Client: The site includes a glutamate just short of the C-terminus of the target, a DNA-binding protein from Pseudomonadota. The binder is an antibody Fv, numbered sequentially along each chain.

Target: MHQQSTITPSSFPPLDQETRPTVSTAAAAYYLDRKMQTLHIWACKENGPVRPVRVHGRLAWPVAEIRRVLGVEG

Starting antibody: VH: EVQLVESGGGLVQPGGSLRLSCAASGFTISNDNMHWVRQAPGKGLEWVARIIPILNYPRYADSVKGRFTISADTSKNTAYLQMNSLRAEDTAVYYCSREKITTTKIDEVWGQGTLVTVSS VL: DIQMTQSPSSLSASVGDRVTITCRASQDIRSGVAWYQQKPGKAPKLLIYSTSTLASGVPSRFSGSRSGTDFTLTISSLQPEDFATYYCQQRFTLLRTFGQGTKVEIK

Backbone model:
């Protein structure tokens, strides 16, 4: 098991100001308070609380599902 | 049948500690949001804390930050509230609740509460 | 911090009355409001979430609405089992905040 050196929140808006319908793995990890590696494992094993979609081979994480998992409404 | 049962309430002196348990049956807590909500005698509801066990992601009301810790043990299907540095204003009935959020609806289950009295 | 200011603190009503309870958020929270019912000695029961969505098993006489930061719970025709205390709650952030409650009593 390896550690990632940082999760850097500097460029992501607060979740309540997020307007994109999907976000990168880095942004999703930030919102879910998880390491990116955890989300990569979820994508690979299809066993996480949020399921990504693939857009041109890249993972895209639905913001509506992130909000649902976190229990935020509005 | 889906149930939550709180336990661990009682009388404790100011500055003391107490751990509340919220045992779940009829469902597993791993994918649900677990909350503690308290109500002082004759007063309104006050949200205390929540945890999402699969994420181990706690949040706290400002009134309890640094004194209370919410946790979950999925192997025992139980959520906990560790309460330290208790004050008289922490006197309340403590409810736990489970918030299950699906794509179509939100379901909640509440326990019947456990009384915590902080008094010298 | 988001504050939820609920009014009135109490009201008296008769069976069959239309009852309206208001909750004001201290900032824009979009539709992120829930309403709870609590009877003496019982745990709260979720009535409405996301401003206007009825929880499972909640009668259609309950409804919720929003105008800006003002949220309203309406009981269209009060029934004997509706005498209770009602709370709004914001769910827009990772925290939760209840209003102070509104006690609905028999006139």

Consultant: Every structure and outcome here is a model's prediction, not a laboratory measurement. In the starting model, light Arg91 and Ser50 hold that glutamate, target Glu73, while heavy CDR-H2 lies against target Leu70.

Client: Is light Thr51Ala/Phe92Val harmful or helpful?

Consultant: Harmful, by prediction. In CDR-L3, Phe92 rests against target Asp16, which the smaller valine only grazes. Position 51 makes no lasting contact, and the two effects can't be separated.

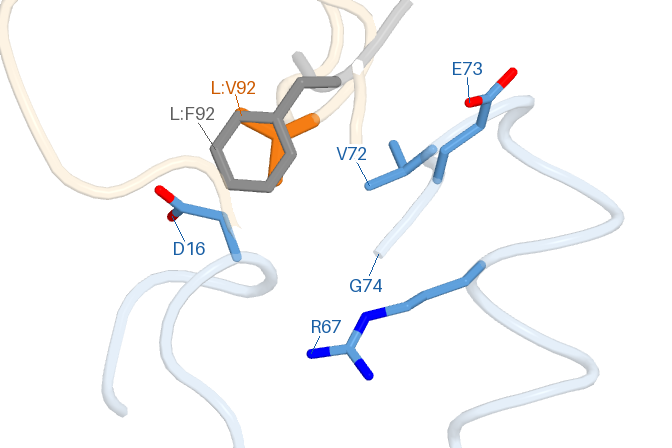
Light Phe92Val near target Asp16, with the old side chain gray, the new one orange and target residues blue. Each close-up shows one of several predicted models, with close polar atoms joined by dashes; a bond that most other predictions lack is treated as absent in the text.

Client: True or false: light Ser31Gln/Arg91Tyr would outperform the parent sequence.

Consultant: False; it is predicted to do far worse, with no reliable binding pose. Tyrosine cannot reproduce Arg91's salt bridge to target Glu73, a likelier cause than changing the peripheral Ser31.

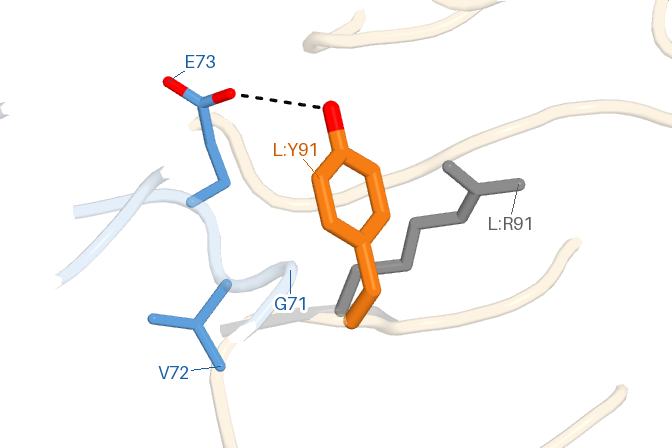
Light Arg91Tyr beside target Gly71, Val72 and Glu73.

Client: What happens with heavy Arg50Trp/Ile52Tyr plus light Ile29Phe?

Consultant: Predicted binding deteriorates sharply, and the complex cannot be placed confidently. Arg50 hydrogen-bonds to the backbone of target Leu70, and Ile52 leans on that leucine. Aromatic rings may crowd this spot, though Phe29 could contribute.

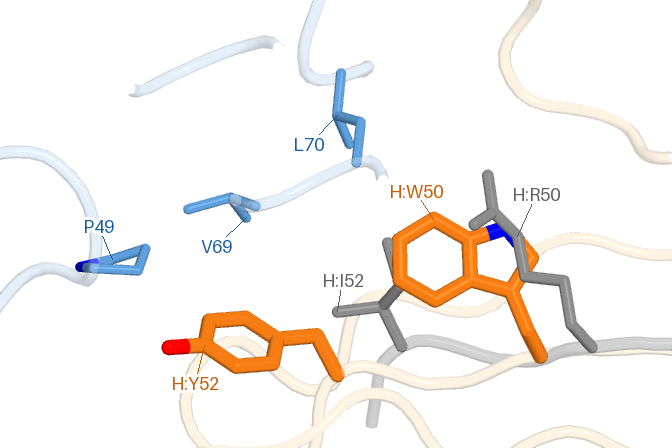
Heavy Ile52Tyr/Arg50Trp near target Val69 and Leu70.

Client: Heavy Ile52Leu/Tyr57Asn plus light Gly32Ser: keep or toss?

Consultant: Toss; modelled binding worsens. Leu52 shifts from target Leu70 to Val69, and Asn57 largely gives up tyrosine's packing on target Asp33 and Leu70. Ser32's new hydrogen bond to the Glu73 backbone apparently doesn't compensate.

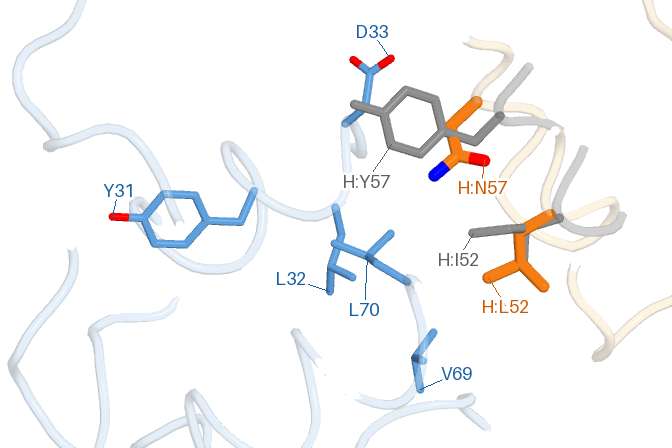
Heavy Tyr57Asn/Ile52Leu near target Asp33, Val69 and Leu70.

Client: Does heavy Ile52Leu/Ile101Tyr plus light Phe92Tyr help or harm?

Consultant: It harms predicted binding. Leu52 again moves to target Val69. Yet Tyr101 adds hydrogen bonds to target Arg68, Gly71 and Glu73, and Tyr92 to Asp16, so the contacts don't readily explain the decline.

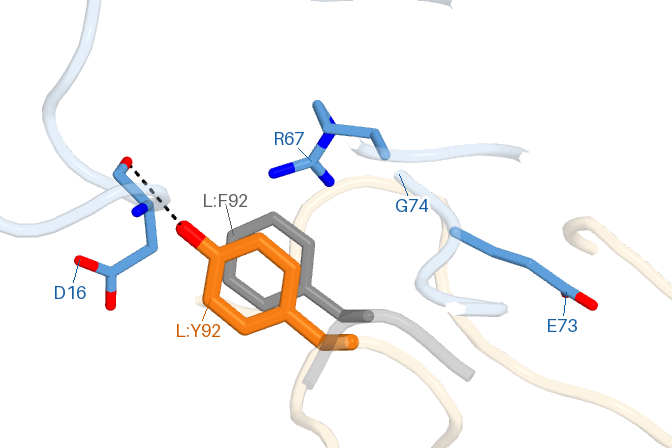
Light Phe92Tyr beside target Asp16.

Client: True or false: heavy Ile52Thr/Tyr57Leu/Glu99Tyr would beat the parent sequence.

Consultant: True, as modelled, and it becomes the parent sequence. In CDR-H3, Glu99 hardly reaches the target, whereas tyrosine lies against target Gly71 and hydrogen-bonds to Glu73. Removing an acid near Glu73 plausibly helps too. Thr52 loosens its hold on target Leu70, Leu57 settles against target Leu32 and Asp33, and heavy Asn33 gains a hydrogen bond to the Val69 backbone. No mutation can claim sole credit.

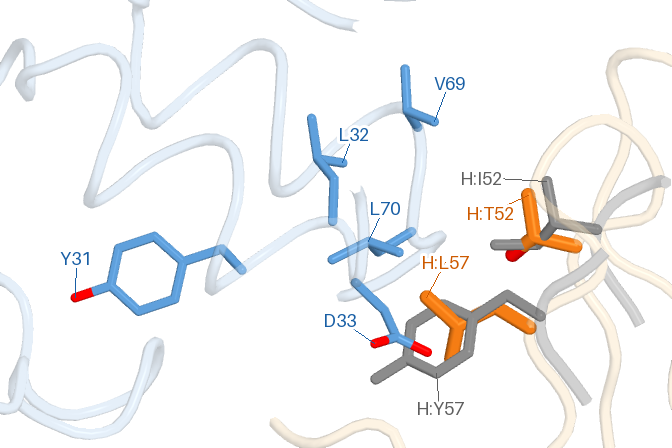
Heavy Tyr57Leu/Ile52Thr near target Leu32, Asp33, Val69 and Leu70.

Client: What becomes of binding with heavy Leu57Tyr plus light Arg30Ser/Gly32Gln?

Consultant: It is expected to fall steeply, and no dependable pose emerges. Tyr57 fits in the starting design, so suspicion falls on CDR-L1. Serine gives up Arg30's reach to target Gly74, and glutamine adds bulk where Gly32 skims Glu73.

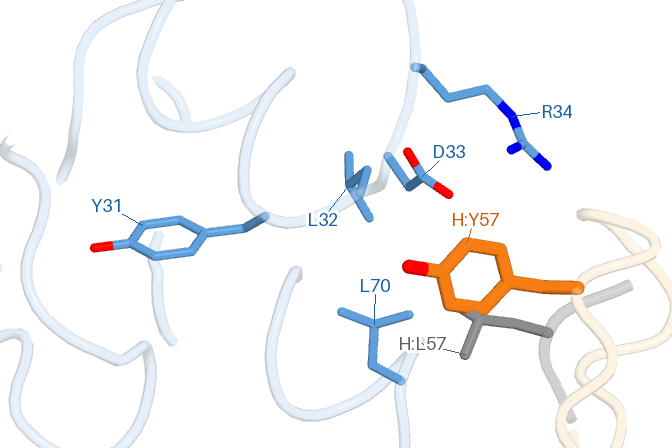
Heavy Leu57Tyr near target Leu32 and Asp33.

Client: Keep or toss light Arg30Lys/Gly32Asp?

Consultant: Toss; predicted binding is much worse, again without a trustworthy pose. Lysine preserves the charge at 30, but aspartate puts bulk and negative charge near target Glu73 and the C-terminus, making it the stronger suspect.

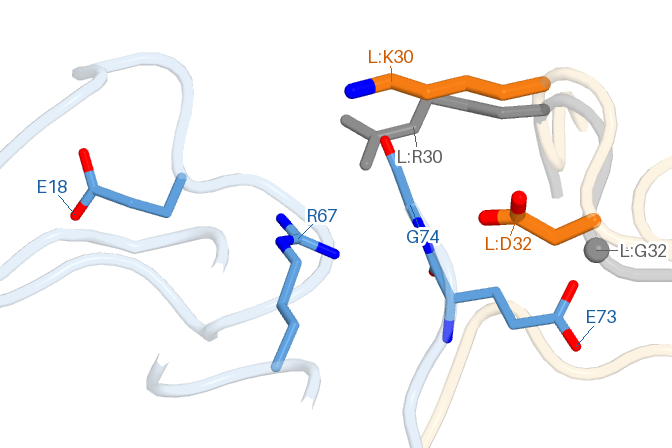
Light Arg30Lys/Gly32Asp near target Arg67, Glu73 and Gly74.

Client: Is heavy Asn56Glu plus light Leu94Tyr/Arg96Glu harmful or helpful?

Consultant: Very harmful in the model. Tyr94 retains leucine's contacts with target Leu70 and Val72, and position 56 still only brushes target Arg34. Glu96 loses arginine's faint contact with Gly71, and heavy Tyr99 stops packing against Glu73. Charge reversal near the acidic tail may be responsible.

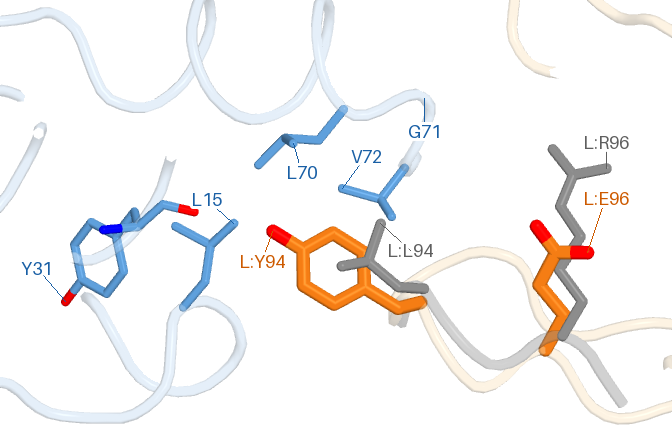
Light Leu94Tyr/Arg96Glu near target Leu70, Gly71 and Val72.

Client: True or false: heavy Ile54Met plus light Gly32Leu/Tyr49Gln would outperform the parent sequence.

Consultant: False; the prediction is far poorer and the pose uncertain. Ile54 normally sits on target Pro49, while Gly32 and framework Tyr49 border Glu73. Crowding at 32 is plausible, but any of the three could matter.

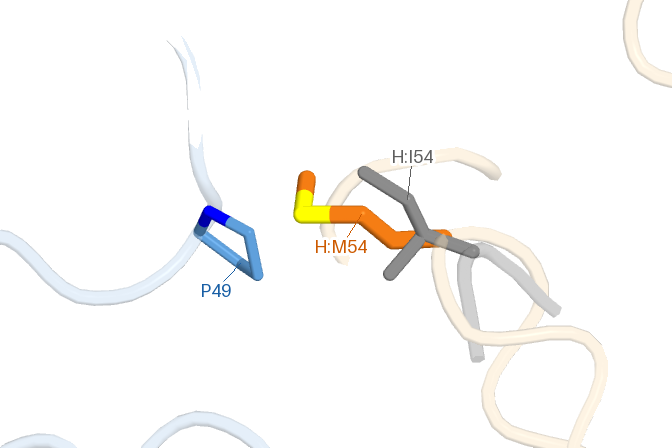
Heavy Ile54Met beside target Pro49.

Client: What happens with heavy Asp32Ser plus light Phe92Val?

Consultant: Predicted binding improves, so both are carried forward. Val92 keeps contact with target Asp16 but releases Gly74. Light Arg96 now hydrogen-bonds to the target Gly71 backbone, and heavy Leu55 packs against Arg34. Ser32 stays off the target, though it removes an acid. Phe92Val also appears in the first variant, so its value may depend on its companions.

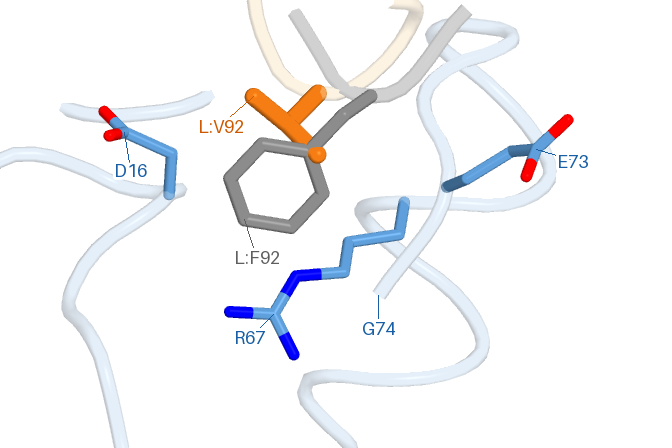
Light Phe92Val near target Asp16 and Gly74.

Client: Heavy Leu57Val plus light Val33Thr/Ser50Ala: keep or toss?

Consultant: Either; computed binding is about level, and the parent sequence stays. Ala50 loses serine's hydrogen bonds to target Glu73, Val57 adds contact with Leu70, and Thr33 is clear of the target. Either Ser50 is dispensable or the changes offset each other.

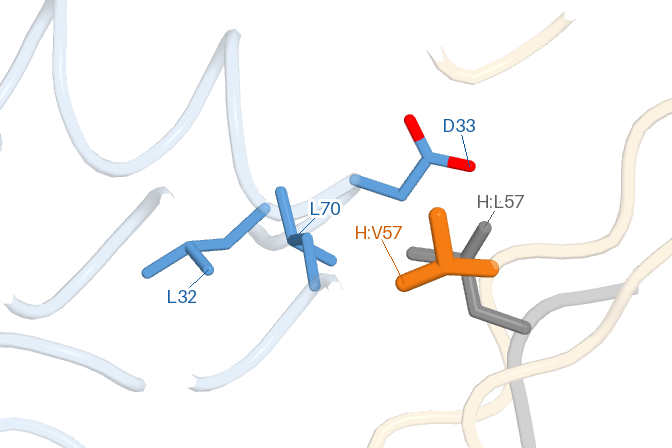
Heavy Leu57Val near target Asp33 and Leu70.

Client: Does heavy Tyr99Arg plus light Arg91Asp help or harm?

Consultant: It greatly harms predicted binding. Asp91 keeps the backbone hydrogen bond to target Glu73, but the salt bridge gives way to neighboring like charges. Arg99 bonds to the Gly71 backbone and loses tyrosine's bond to Glu73. Both mutations thus deprive that carboxylate of a partner.

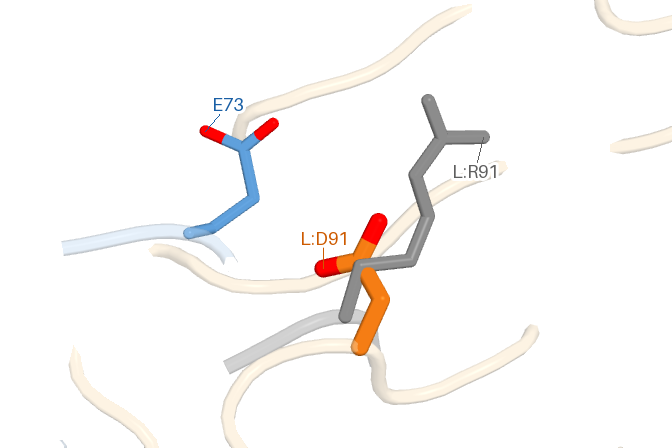
Light Arg91Asp beside target Glu73.

Client: True or false: light Gly32Ala/Leu94Ser would beat the parent sequence.

Consultant: False; it is expected to fall far short. Leu94 covers target Leu70 and Val72, a hydrophobic patch that small, polar serine scarcely reaches. Ala32 presses against Glu73, where even a methyl may be unwelcome.

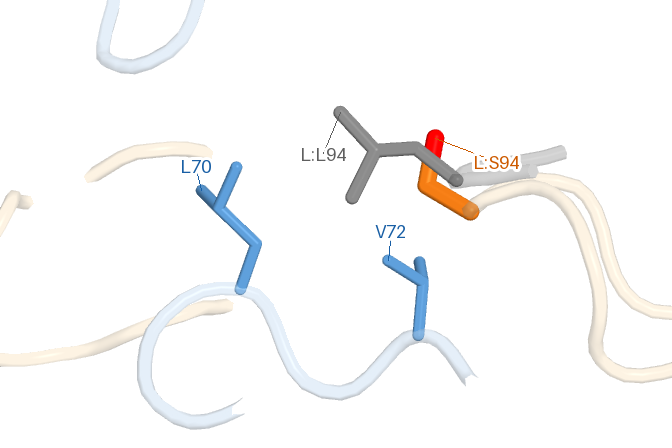
Light Leu94Ser near target Leu70 and Val72.

Client: What does heavy Pro53Val plus light Gln27Lys do?

Consultant: Modelled binding improves, giving a new parent sequence. In CDR-L1, Gln27 only brushes target Asp16 and Gln17, while lysine forms a salt bridge with Asp16. That is the likely gain, although Val53, which doesn't engage the target, could alter CDR-H2's shape.

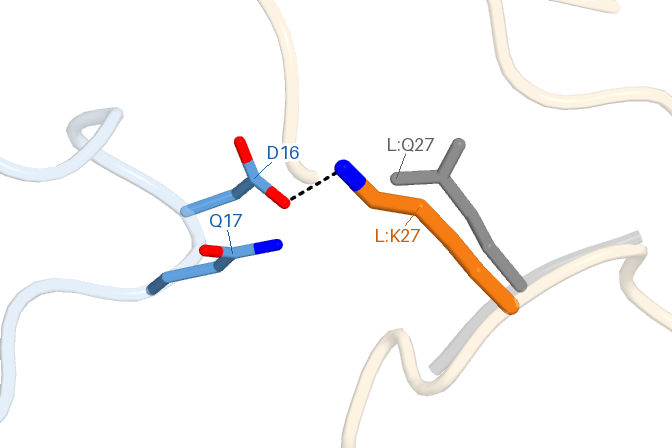
Light Gln27Lys near target Asp16 and Gln17.

Client: Keep or toss heavy Leu55Pro/Leu57Trp/Ile101Lys?

Consultant: Toss; predicted binding worsens greatly. Proline has no backbone NH, and it loses Leu55's hydrogen bond to target Arg34 and its packing on Arg34, Trp42 and Val69. Trp57 moves onto that surface, apparently without making up the loss. Lys101 gives up isoleucine's fit against target Arg68 and Gly71, perhaps repelled by the arginine.

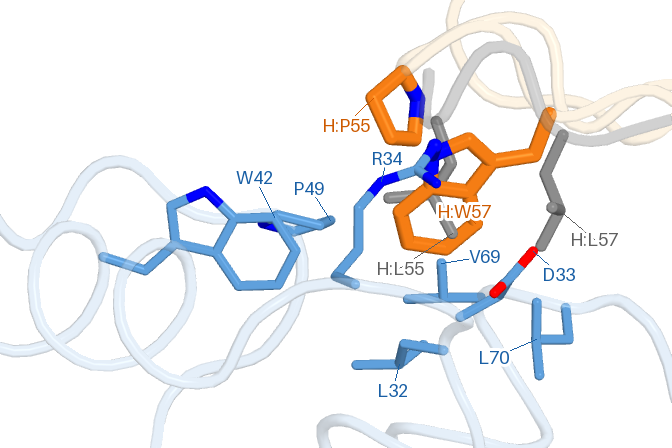
Heavy Leu57Trp/Leu55Pro near target Arg34, Trp42, Pro49 and Val69.

Client: Is heavy Asn33Leu/Arg59His harmful or helpful?

Consultant: Harmful, the model suggests. Leu33 trades asparagine's hydrogen bond to the target Val69 backbone for contact with Gly71, and His59 loses arginine's salt bridge to target Asp33. Light Lys27's bridge to Asp16 also disappears, so lost polar pairing probably explains it.

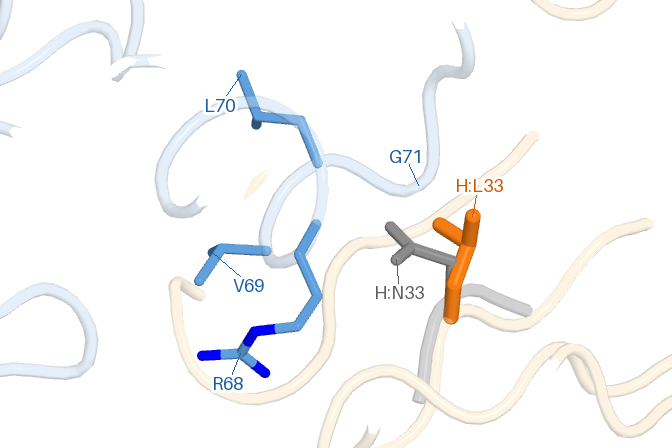
Heavy Asn33Leu near target Val69 and Gly71.

Client: Which design comes out best overall?

Consultant: The one carrying heavy Asp32Ser/Ile52Thr/Pro53Val/Tyr57Leu/Glu99Tyr and light Gln27Lys/Phe92Val. It is predicted to bind far better than the start, with a confidently modelled interface.

Final antibody: VH: EVQLVESGGGLVQPGGSLRLSCAASGFTISNSNMHWVRQAPGKGLEWVARITVILNLPRYADSVKGRFTISADTSKNTAYLQMNSLRAEDTAVYYCSRYKITTTKIDEVWGQGTLVTVSS VL: DIQMTQSPSSLSASVGDRVTITCRASKDIRSGVAWYQQKPGKAPKLLIYSTSTLASGVPSRFSGSRSGTDFTLTISSLQPEDFATYYCQQRVTLLRTFGQGTKVEIK

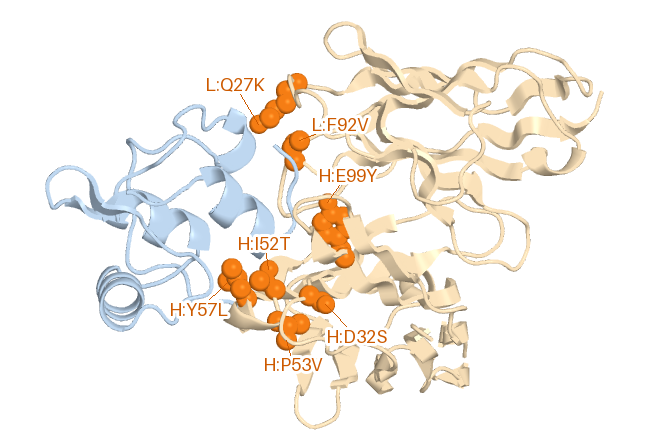
The whole final complex, with the target pale blue, the binder pale orange and side chains that differ from the start as orange spheres.

Client: So what does this target want from a binder?

Consultant: The predictions favor positive or hydrogen-bonding partners for its acids: light Arg91 and heavy Tyr99 for Glu73, light Lys27 for Asp16, and heavy Arg59 for Asp33. They favor donors for the target backbone from Val69 to Gly71, supplied by heavy Asn33, heavy Arg50 and light Arg96. Aliphatic side chains suit the rest: light Leu94 on Leu70 and Val72, heavy Leu55 on Arg34 and Trp42, heavy Ile54 on Pro49, and heavy Ile101 on Arg68 and Gly71.

They disfavor acids near Glu73, aromatic bulk at heavy 50 and 52, proline at heavy 55, and every replacement tried for light Gly32. Since each variant combines mutations, these single-position lessons remain inferences.